Reading antibody mutations at a helical site on HypA

The landmark of this site on the hydrogenase maturation factor HypA is a phenylalanine that projects from a helix and meets both chains of an antibody Fv. All the structures and binding outcomes described here come from computation, and none has been measured.

HypA sequence: MHELSLIEALIEELDNQSKSNEWGKILKVNLKVGAMRQVIPEVMVFAFQVATEGTFLDGAKLELDVVPIRWKCRTCGKEWSEEKATTGLCEECGSVDVELLNGMELEIESLEVEDINVTEN

Starting Fv: VH: EVQLVESGGGLVQPGGSLRLSCAASGFTFSSDSMNWVRQAPGKGLEWVSWITSSGSTIYYADSVKGRFTISRDNAKNSLSLQMNSLRDEDTAVYYCARFVFQMLSGGEGVWGQGTTVTVSS VL: DIQMTQSPSSVSASVGDRVTITCRASQGIDYALAWYQQKPGKAPKFLIYAASKLQSGVPSRFSGSGSGTDFTLTISSLQPEDFATYYCLQLYFIPFTFGGGTKVEIK

Co-folded model of the target and the binder:
């Protein structure tokens, strides 16, 4: 289970944070997702739409920021980016000693919520 | 009792138009996405269109895109399908349906009784 | 588009038989699969959602299993009212697509 379980986890986290912070209605969710997770963005957005119908998140929009895979070869120092997951082999020197710099992100980048009363900190 | 009742089917010539209606009762119509699905004589089912609970997001099958328009009126608990530029291959029983998506809890899948559209010269 | 391949296309069975119907997706659809039953001249009736969860009022002799690409509907002991055509439906992504159906007939 992949996109569906990620959306389930996101909704649970939003529910927890909303209750803890006593937010108004959540209007928009910006989610940072690493390309190494191999999600299909359209499926993620669709799953979110379906799962939030009739809940406290009804009407909320999900936007994805897909972060490219970025590698660094520890042998020769070459850095490169990929849009699609590969084996992580350095094409410059043939080394398998590579470090993943980006591509495993799964985090709420930002939220848009209904206005909060500025006199209540 | 949860019910979906379609109406508006009939005999029409190629190039003609029909408007189908679906009356919903026994559930909170405004909280659920809705579908149109059709079944040609002697064939299986084909999905036609989907609309979100608010009506803000709409999808169509490629075979009907540009010719059919789905809409809903949540105040009247009604779903509609405007069908223009009808073709012989649009001949089918048309159902409105509420699907149970994998992440919904407690909801029941429901099909209407169907209304027949015949496109014939 | 996600193609749903259903087999067998028909099966002849007796009351009390165990019937197994399979559905295969052309790509991974997680657990986003429904099963429904249709009798001639009648509206479809949902049986199973999320691959394995029974709709309310559906007899426990019906069960669903599978995830990913391969799914199974099982009727553990066929009853006279179970003679019908059975279809799978993927709800993973649009366009939603249906299997070709399996007709269960009396032997």
């Amino acid at each position: 289970m992949h996109e569906l379980s990620l959306i389930e986890a996101l909704i649970e986290e939003l529910d927890n944070q909303s209750k803890s912070n006593e937010w108004g209605k959540i209007l928009k969710v910006n989610l940072k997702v690493g390309a190494m997770r191999q999600v299909i963005p359209e499926v993620m957005v669709f799953a979110f739409q379906v799962a939030t119908e009739g809940t406290f998140l009804d009407g909320a929009k999900l936007e994805l920021d897909v972060v490219p895979i970025r590698w660094k070869c520890r042998t020769c120092g070459k850095e490169w980016s990929e849009e699609k997951a590969t084996t992580g082999l350095c094409e410059e020197c043939g080394s398998v000693d590579v470090e993943l710099l980006n591509g495993m992100e799964l985090e709420i980048e930002s939220l848009e919520v209904e206005d909060i009363n500025v006199t209540e900190n | 009792e949860v019910q979906l009742v379609e109406s508006g089917g009939g005999l029409v010539q190629p190039g003609g138009s029909l408007r189908l209606s679906c009356a919903a009762s026994g559930f909170t119509f405004s909280s659920d996405s809705m579908n149109w699905v059709r079944q040609a004589p002697g064939k299986g089912l084909e999905w036609v269109s989907w609309i979100t609970s608010s009506g803000s997001t709409i999808y169509y099958a490629d075979s009907v895109k540009g010719r059919f328009t789905i809409s809903r009126d949540n105040a009247k608990n009604s779903l509609s399908l405007q069908m223009n530029s009808l073709r012989d291959e649009d001949t089918a029983v048309y159902y409105c349906a509420r699907f149970v998506f994998q992440m919904l809890s407690g909801g029941e899948g429901v099909w209407g009784q169907g209304t027949t559209v015949t496109v014939s010269s | 588009d996600i193609q749903m391949t259903q087999s067998p296309s028909s099966v002849s069975a007796s009351v009390g038989d165990r019937v197994t119907i399979t559905c295969r997706a052309s790509q991974g659809i997680d657990y986003a699969l429904a099963w429904y039953q249709q009798k001639p001249g009648k509206a479809p009736k949902f049986l199973i959602y999320a691959a394995s969860k029974l709709q309310s009022g559906v007899p426990s002799r019906f069960s669903g299993s599978g995830s990913g690409t391969d799914f199974t509907l099982t009727i553990s002991s066929l009853q006279p009212e179970d003679f019908a055509t059975y279809y799978c439906l993927q709800l993973y992504f649009i366009p939603f697509t249906f299997g070709g159906g399996t007709k269960v007939e009396i032997k």

Numbering runs sequentially along each chain and follows no antibody scheme. Binder residues carry a VH or VL label, and unlabelled residues belong to HypA.

The phenylalanine is F46. In the starting model it is surrounded by VH W50 and by VL F93, VL I94 and VL F96 of CDR-L3. To one side, CDR-H2 meets Q49 and E53. To the other, CDR-L1 and CDR-H3 reach the N-terminal helix around L4 and E8. Each trial mutates the best design so far, called the reference, and is judged against it.

Trial 1. VL F96Y against the reference: the predicted advantage goes to the reference. VL F96 rests against F46, and with tyrosine in its place the Fv has no reliably modelled position on the target. The only addition is a hydroxyl, which may crowd this nonpolar contact or end up buried without a hydrogen-bond partner.

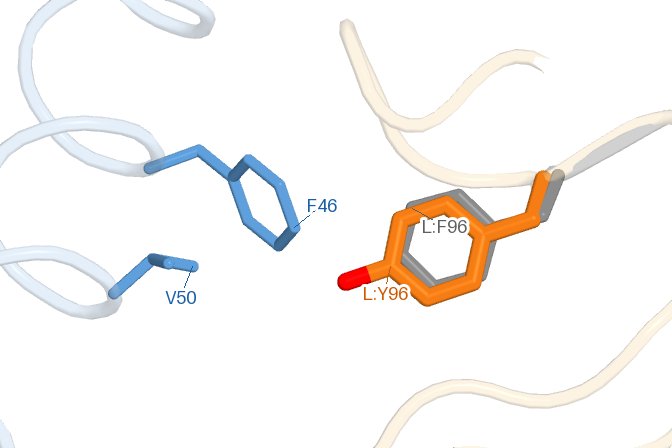
VL F96Y overlaid on the earlier design's pose near F46 and V50, with the old side chain in gray, the new one in orange and target residues in blue. Dashes in these pictures mark polar contacts in a single prediction; the text follows the consensus of the predictions, so the two can differ.

Trial 2. Relative to the reference, VH T52E is predicted to make the Fv a poorer binder. The CDR-H2 threonine lies against Q49 and E53. The variant gives no dependable structure to inspect, but a longer, negatively charged side chain beside E53 would plausibly be repelled.

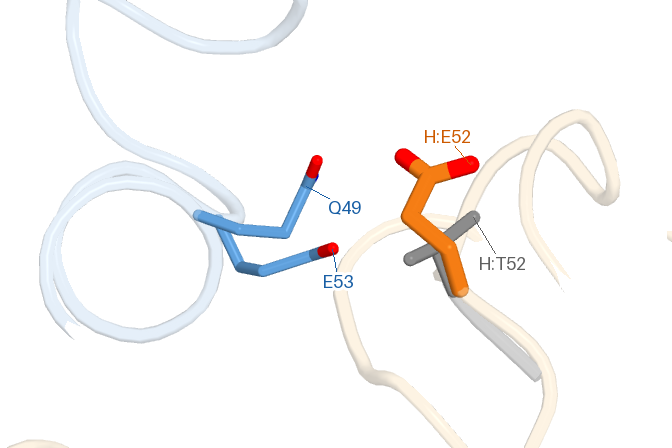
VH T52E overlaid on the earlier design's pose, with Q49 and E53.

Trial 3. The short version for VL A32R: worse binding is expected. This CDR-L1 alanine only grazes L4, and the arginine variant cannot be placed with confidence. A position with little contact does not necessarily have room to spare, and a long, charged side chain probably fits badly beside this nonpolar part of HypA.

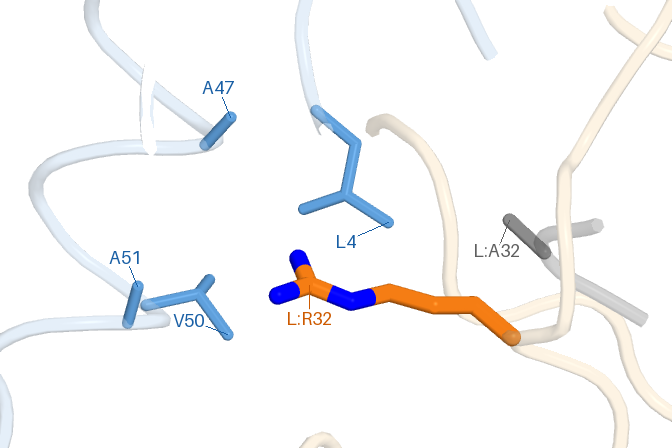
VL A32R with L4, A47, V50 and A51.

Trial 4. VL Y31K against the reference: modelled binding favors the reference. The CDR-L1 tyrosine leans on L4 and hydrogen-bonds to E8, whereas the binding geometry with lysine is uncertain. Lysine could in principle pair with E8, but it is likely a poor substitute for a ring that covers a leucine while holding a polar group in place.

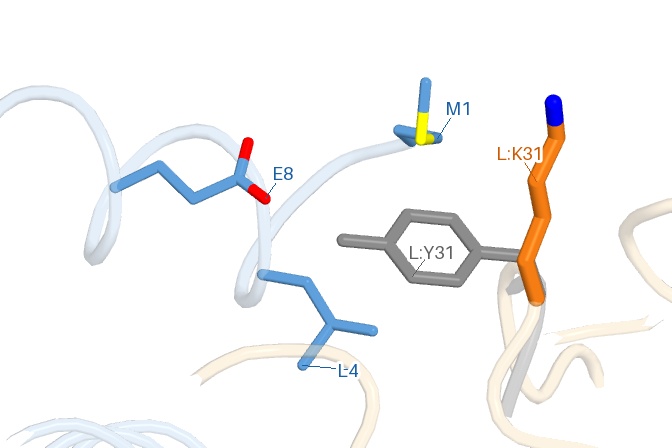
VL Y31K overlaid on the earlier design's pose, with M1, L4 and E8.

Trial 5. VL F93I makes the Fv a poorer predicted binder than the reference. VL F93 spreads across E42, V43 and F46, and no trustworthy arrangement emerges for the variant. Isoleucine is still hydrophobic, but it is shorter and branches near the backbone, so it may be unable to span that turn of helix.

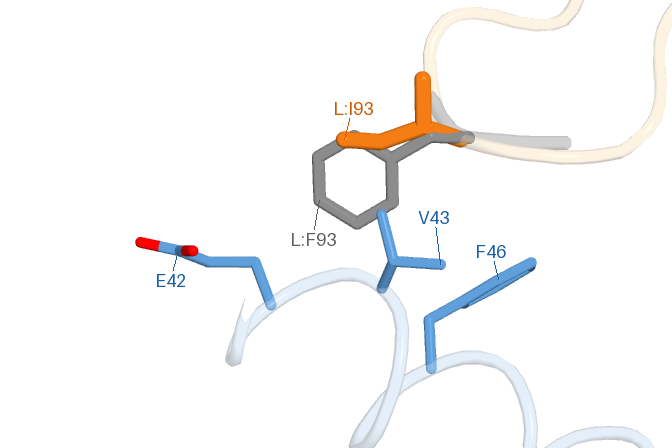
VL F93I with E42, V43 and F46.

Trial 6. In short, VL F93M is expected to weaken binding. Methionine offers more reach and flexibility than isoleucine, yet the complex is again too uncertain to show whether contact with E42, V43 and F46 survives. Taken together, the two substitutions suggest that this patch prefers a flat aromatic ring. The starting Fv is still the reference.

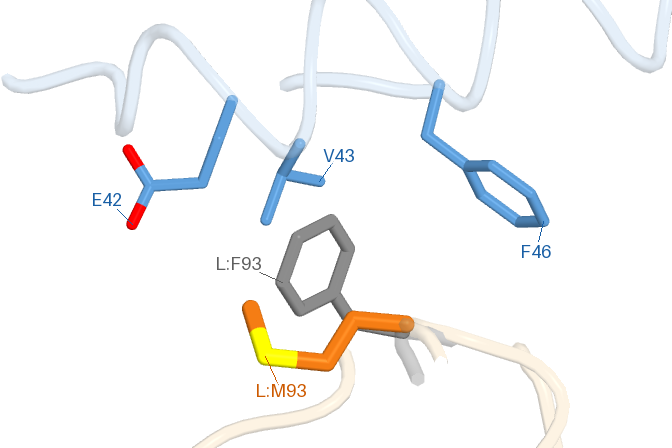
VL F93M beside E42, V43 and F46.

Trial 7. VH Q102S against the reference: the predicted advantage goes to the variant. The CDR-H3 glutamine sits against L4, while the serine only brushes E8 and A51. Its surroundings change as well: VH L104 settles onto E8, VL D30 gains a hydrogen bond to the L4 backbone, and VH M103 gives up its packing against I7, E8 and A51. Since serine itself touches so little, the benefit may come from letting the loop seat differently. The mutation is carried forward.

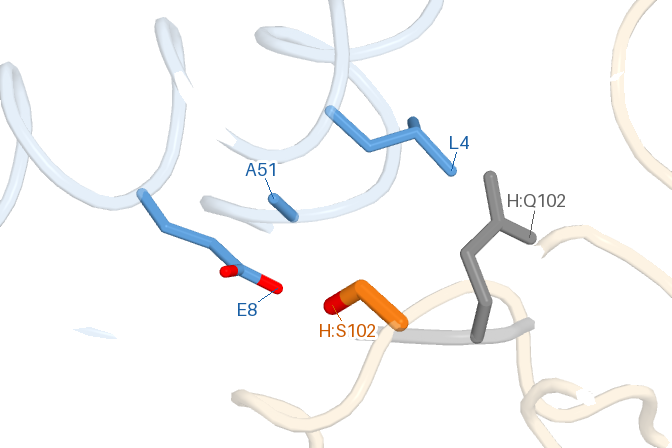
VH Q102S with L4, E8 and A51.

Trial 8. Relative to the reference, VL I94P is predicted to make the Fv a far better binder. Both side chains contact F46, while elsewhere VL Y92 now packs against E3 and VH S53 against E53. These modest changes do not by themselves explain so large a gain. Proline restricts the backbone and may hold CDR-L3 in a shape that suits the aromatic residues around F46. It joins the reference.

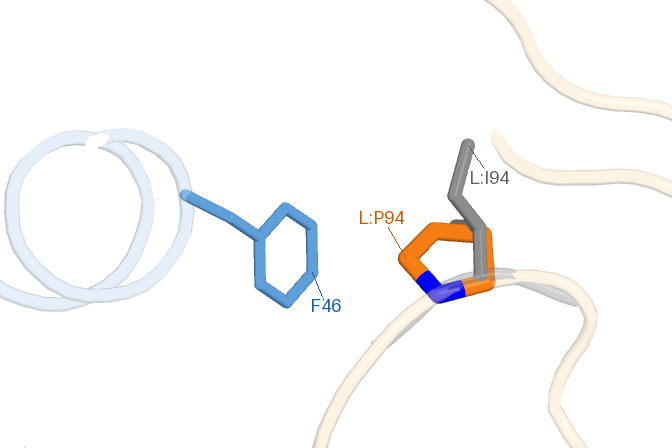
VL I94P next to F46.

Trial 9. The short version for VH T52A/VL Y92F: little or no change in predicted binding. VH A52 keeps only a light touch on Q49 and E53, where threonine packs against Q49. VL F92 stays on V43 but lacks the tyrosine's hydrogen bond and packing with E3, and VH Y59 picks up contact with F46. The lost contacts may be dispensable, or the new one may offset them. Neither mutation is kept.

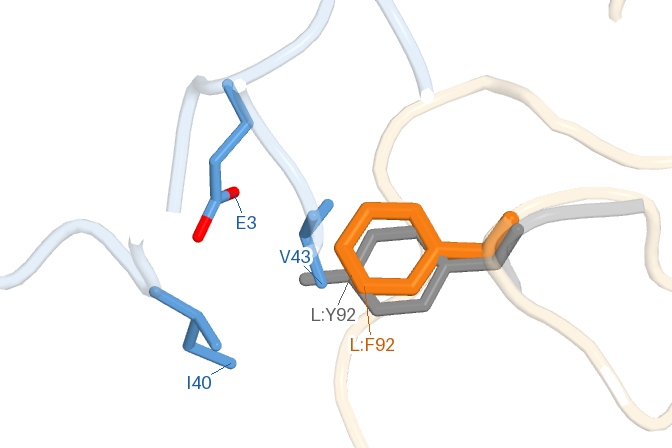
VL Y92F with E3, I40 and V43.

Trial 10. VL F93K/F96S against the reference: a large predicted advantage to the reference. Both phenylalanines contact F46, with VL F93 also covering E42 and V43, and without them no convincing complex is modelled. Charged and small polar side chains presumably leave F46 poorly covered. The loss cannot be divided between the two mutations, though it agrees with the single substitutions at both positions.

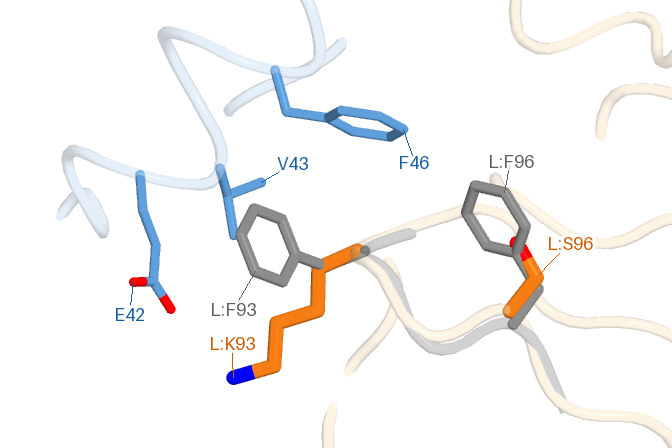
VL F93K/F96S with E42, V43 and F46.

Trial 11. VH T57V leaves the Fv about equivalent to the reference in computed binding. The CDR-H2 threonine hydrogen-bonds to Q49 in the current reference. Valine has a similar shape but no hydroxyl, and it merely skims that residue. The bond seems to be worth little, perhaps because water can satisfy the glutamine just as well. Threonine stays.

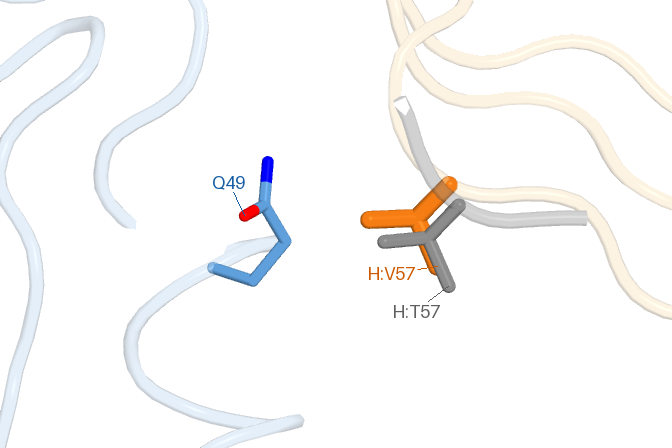
VH T57V next to Q49.

Trial 12. In short, VH D32Y/M103R is expected to improve binding. In CDR-H1, an aspartate that hardly reaches E53 becomes a tyrosine lying over E53 and G54. In CDR-H3, a methionine with only marginal contact to E8 becomes an arginine that packs against it and forms a salt bridge. VH S31 also gains a hydrogen bond to D58 and VH S33 one to E53, while VH S53 loses its hydrogen bonds and packing with E53. Removing a negative charge and adding a positive one both make sense against this acidic surface, but the trial does not separate their effects. Both are carried forward.

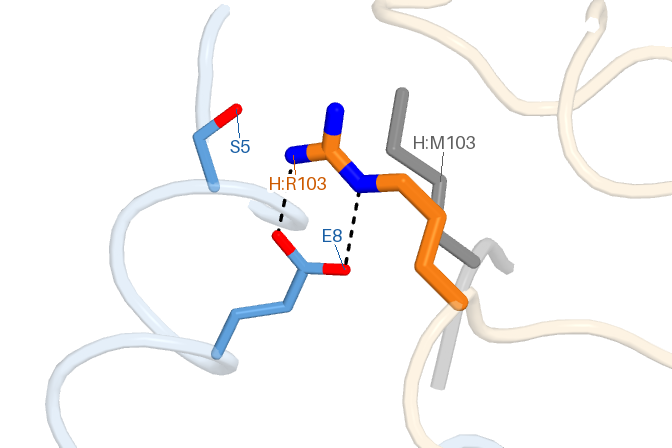
VH M103R with S5 and E8.

Trial 13. VH F99Y against the reference: roughly a tie in predicted binding. This CDR-H3 phenylalanine scarcely meets E53, and the tyrosine makes no consistent contact with HypA. The same added hydroxyl that is costly at VL F96 seems harmless here, probably because this ring has little part in the interface. The reference is unchanged.

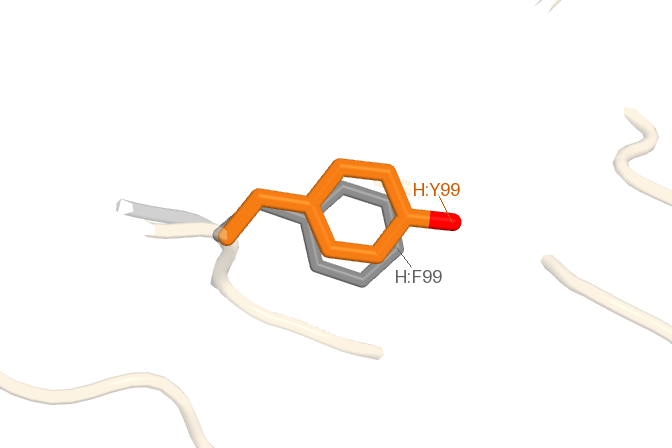
VH F99Y, with no target residue close enough to draw.

Trial 14. Relative to the reference, VH S31Y/R103M is predicted to make the Fv a far poorer binder. VH Y31 rests on G54 but forfeits the serine's hydrogen bond to D58. VH M103 still lies against E8 but cannot form the salt bridge. Trading polar partners of acidic residues for plain packing is a likely cause, although neither mutation can be blamed alone. Both are dropped.

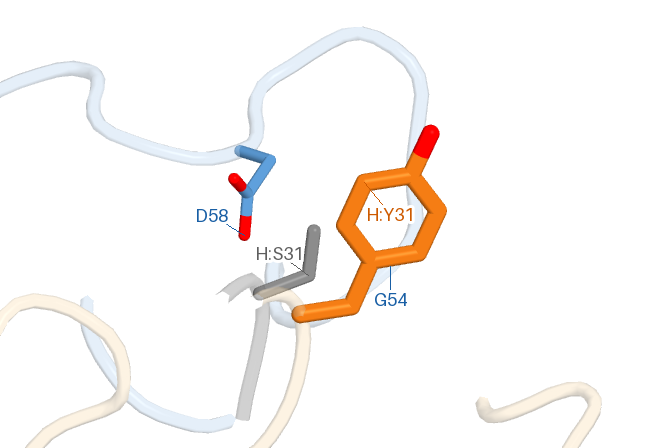
VH S31Y with G54 and D58.

The best design of the series is the one from trial 12, which carries VH D32Y/Q102S/M103R and VL I94P. It is predicted to bind far better than the starting Fv, with moderate confidence in the modelled interface.

Final Fv: VH: EVQLVESGGGLVQPGGSLRLSCAASGFTFSSYSMNWVRQAPGKGLEWVSWITSSGSTIYYADSVKGRFTISRDNAKNSLSLQMNSLRDEDTAVYYCARFVFSRLSGGEGVWGQGTTVTVSS VL: DIQMTQSPSSVSASVGDRVTITCRASQGIDYALAWYQQKPGKAPKFLIYAASKLQSGVPSRFSGSGSGTDFTLTISSLQPEDFATYYCLQLYFPPFTFGGGTKVEIK

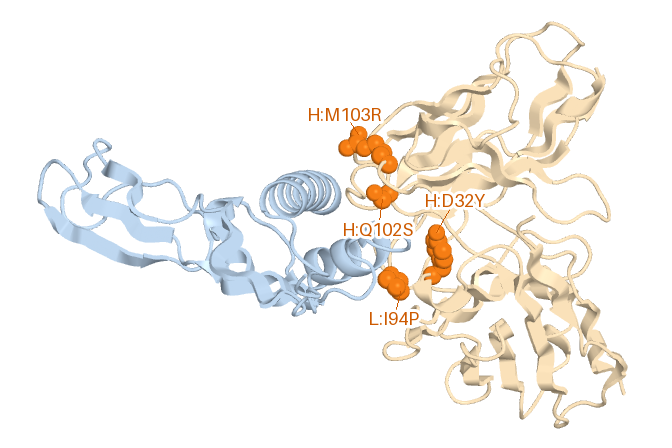
The whole final complex, with HypA in pale blue, the Fv in pale orange and the side chains that differ from the start as orange spheres.

For this target, the predictions favor a nonpolar, largely aromatic enclosure around F46 and V50, built from VH W50, VH F101, VL F93 and VL F96, with VL P94 preferred by a wide margin over isoleucine. At the N-terminal helix they favor VL Y31 across L4 and E8, and the small VH S102 in CDR-H3. They also favor VH Y32 over E53 together with the positive VH R103 at E8, a pair whose benefit is only seen jointly. In that arrangement, the small hydroxyl side chains of VH S31 and VH S33 supply hydrogen bonds to D58 and E53.

The predictions are more tolerant of conservative changes at VH T57 and VH F99, and of the combined VH T52A/VL Y92F. They argue against giving up the rings at VL Y31 or VL F93, adding polarity at VL F96, putting arginine in place of VL A32, placing an acid beside E53 at VH T52, and removing the polar partners of D58 and E8 together.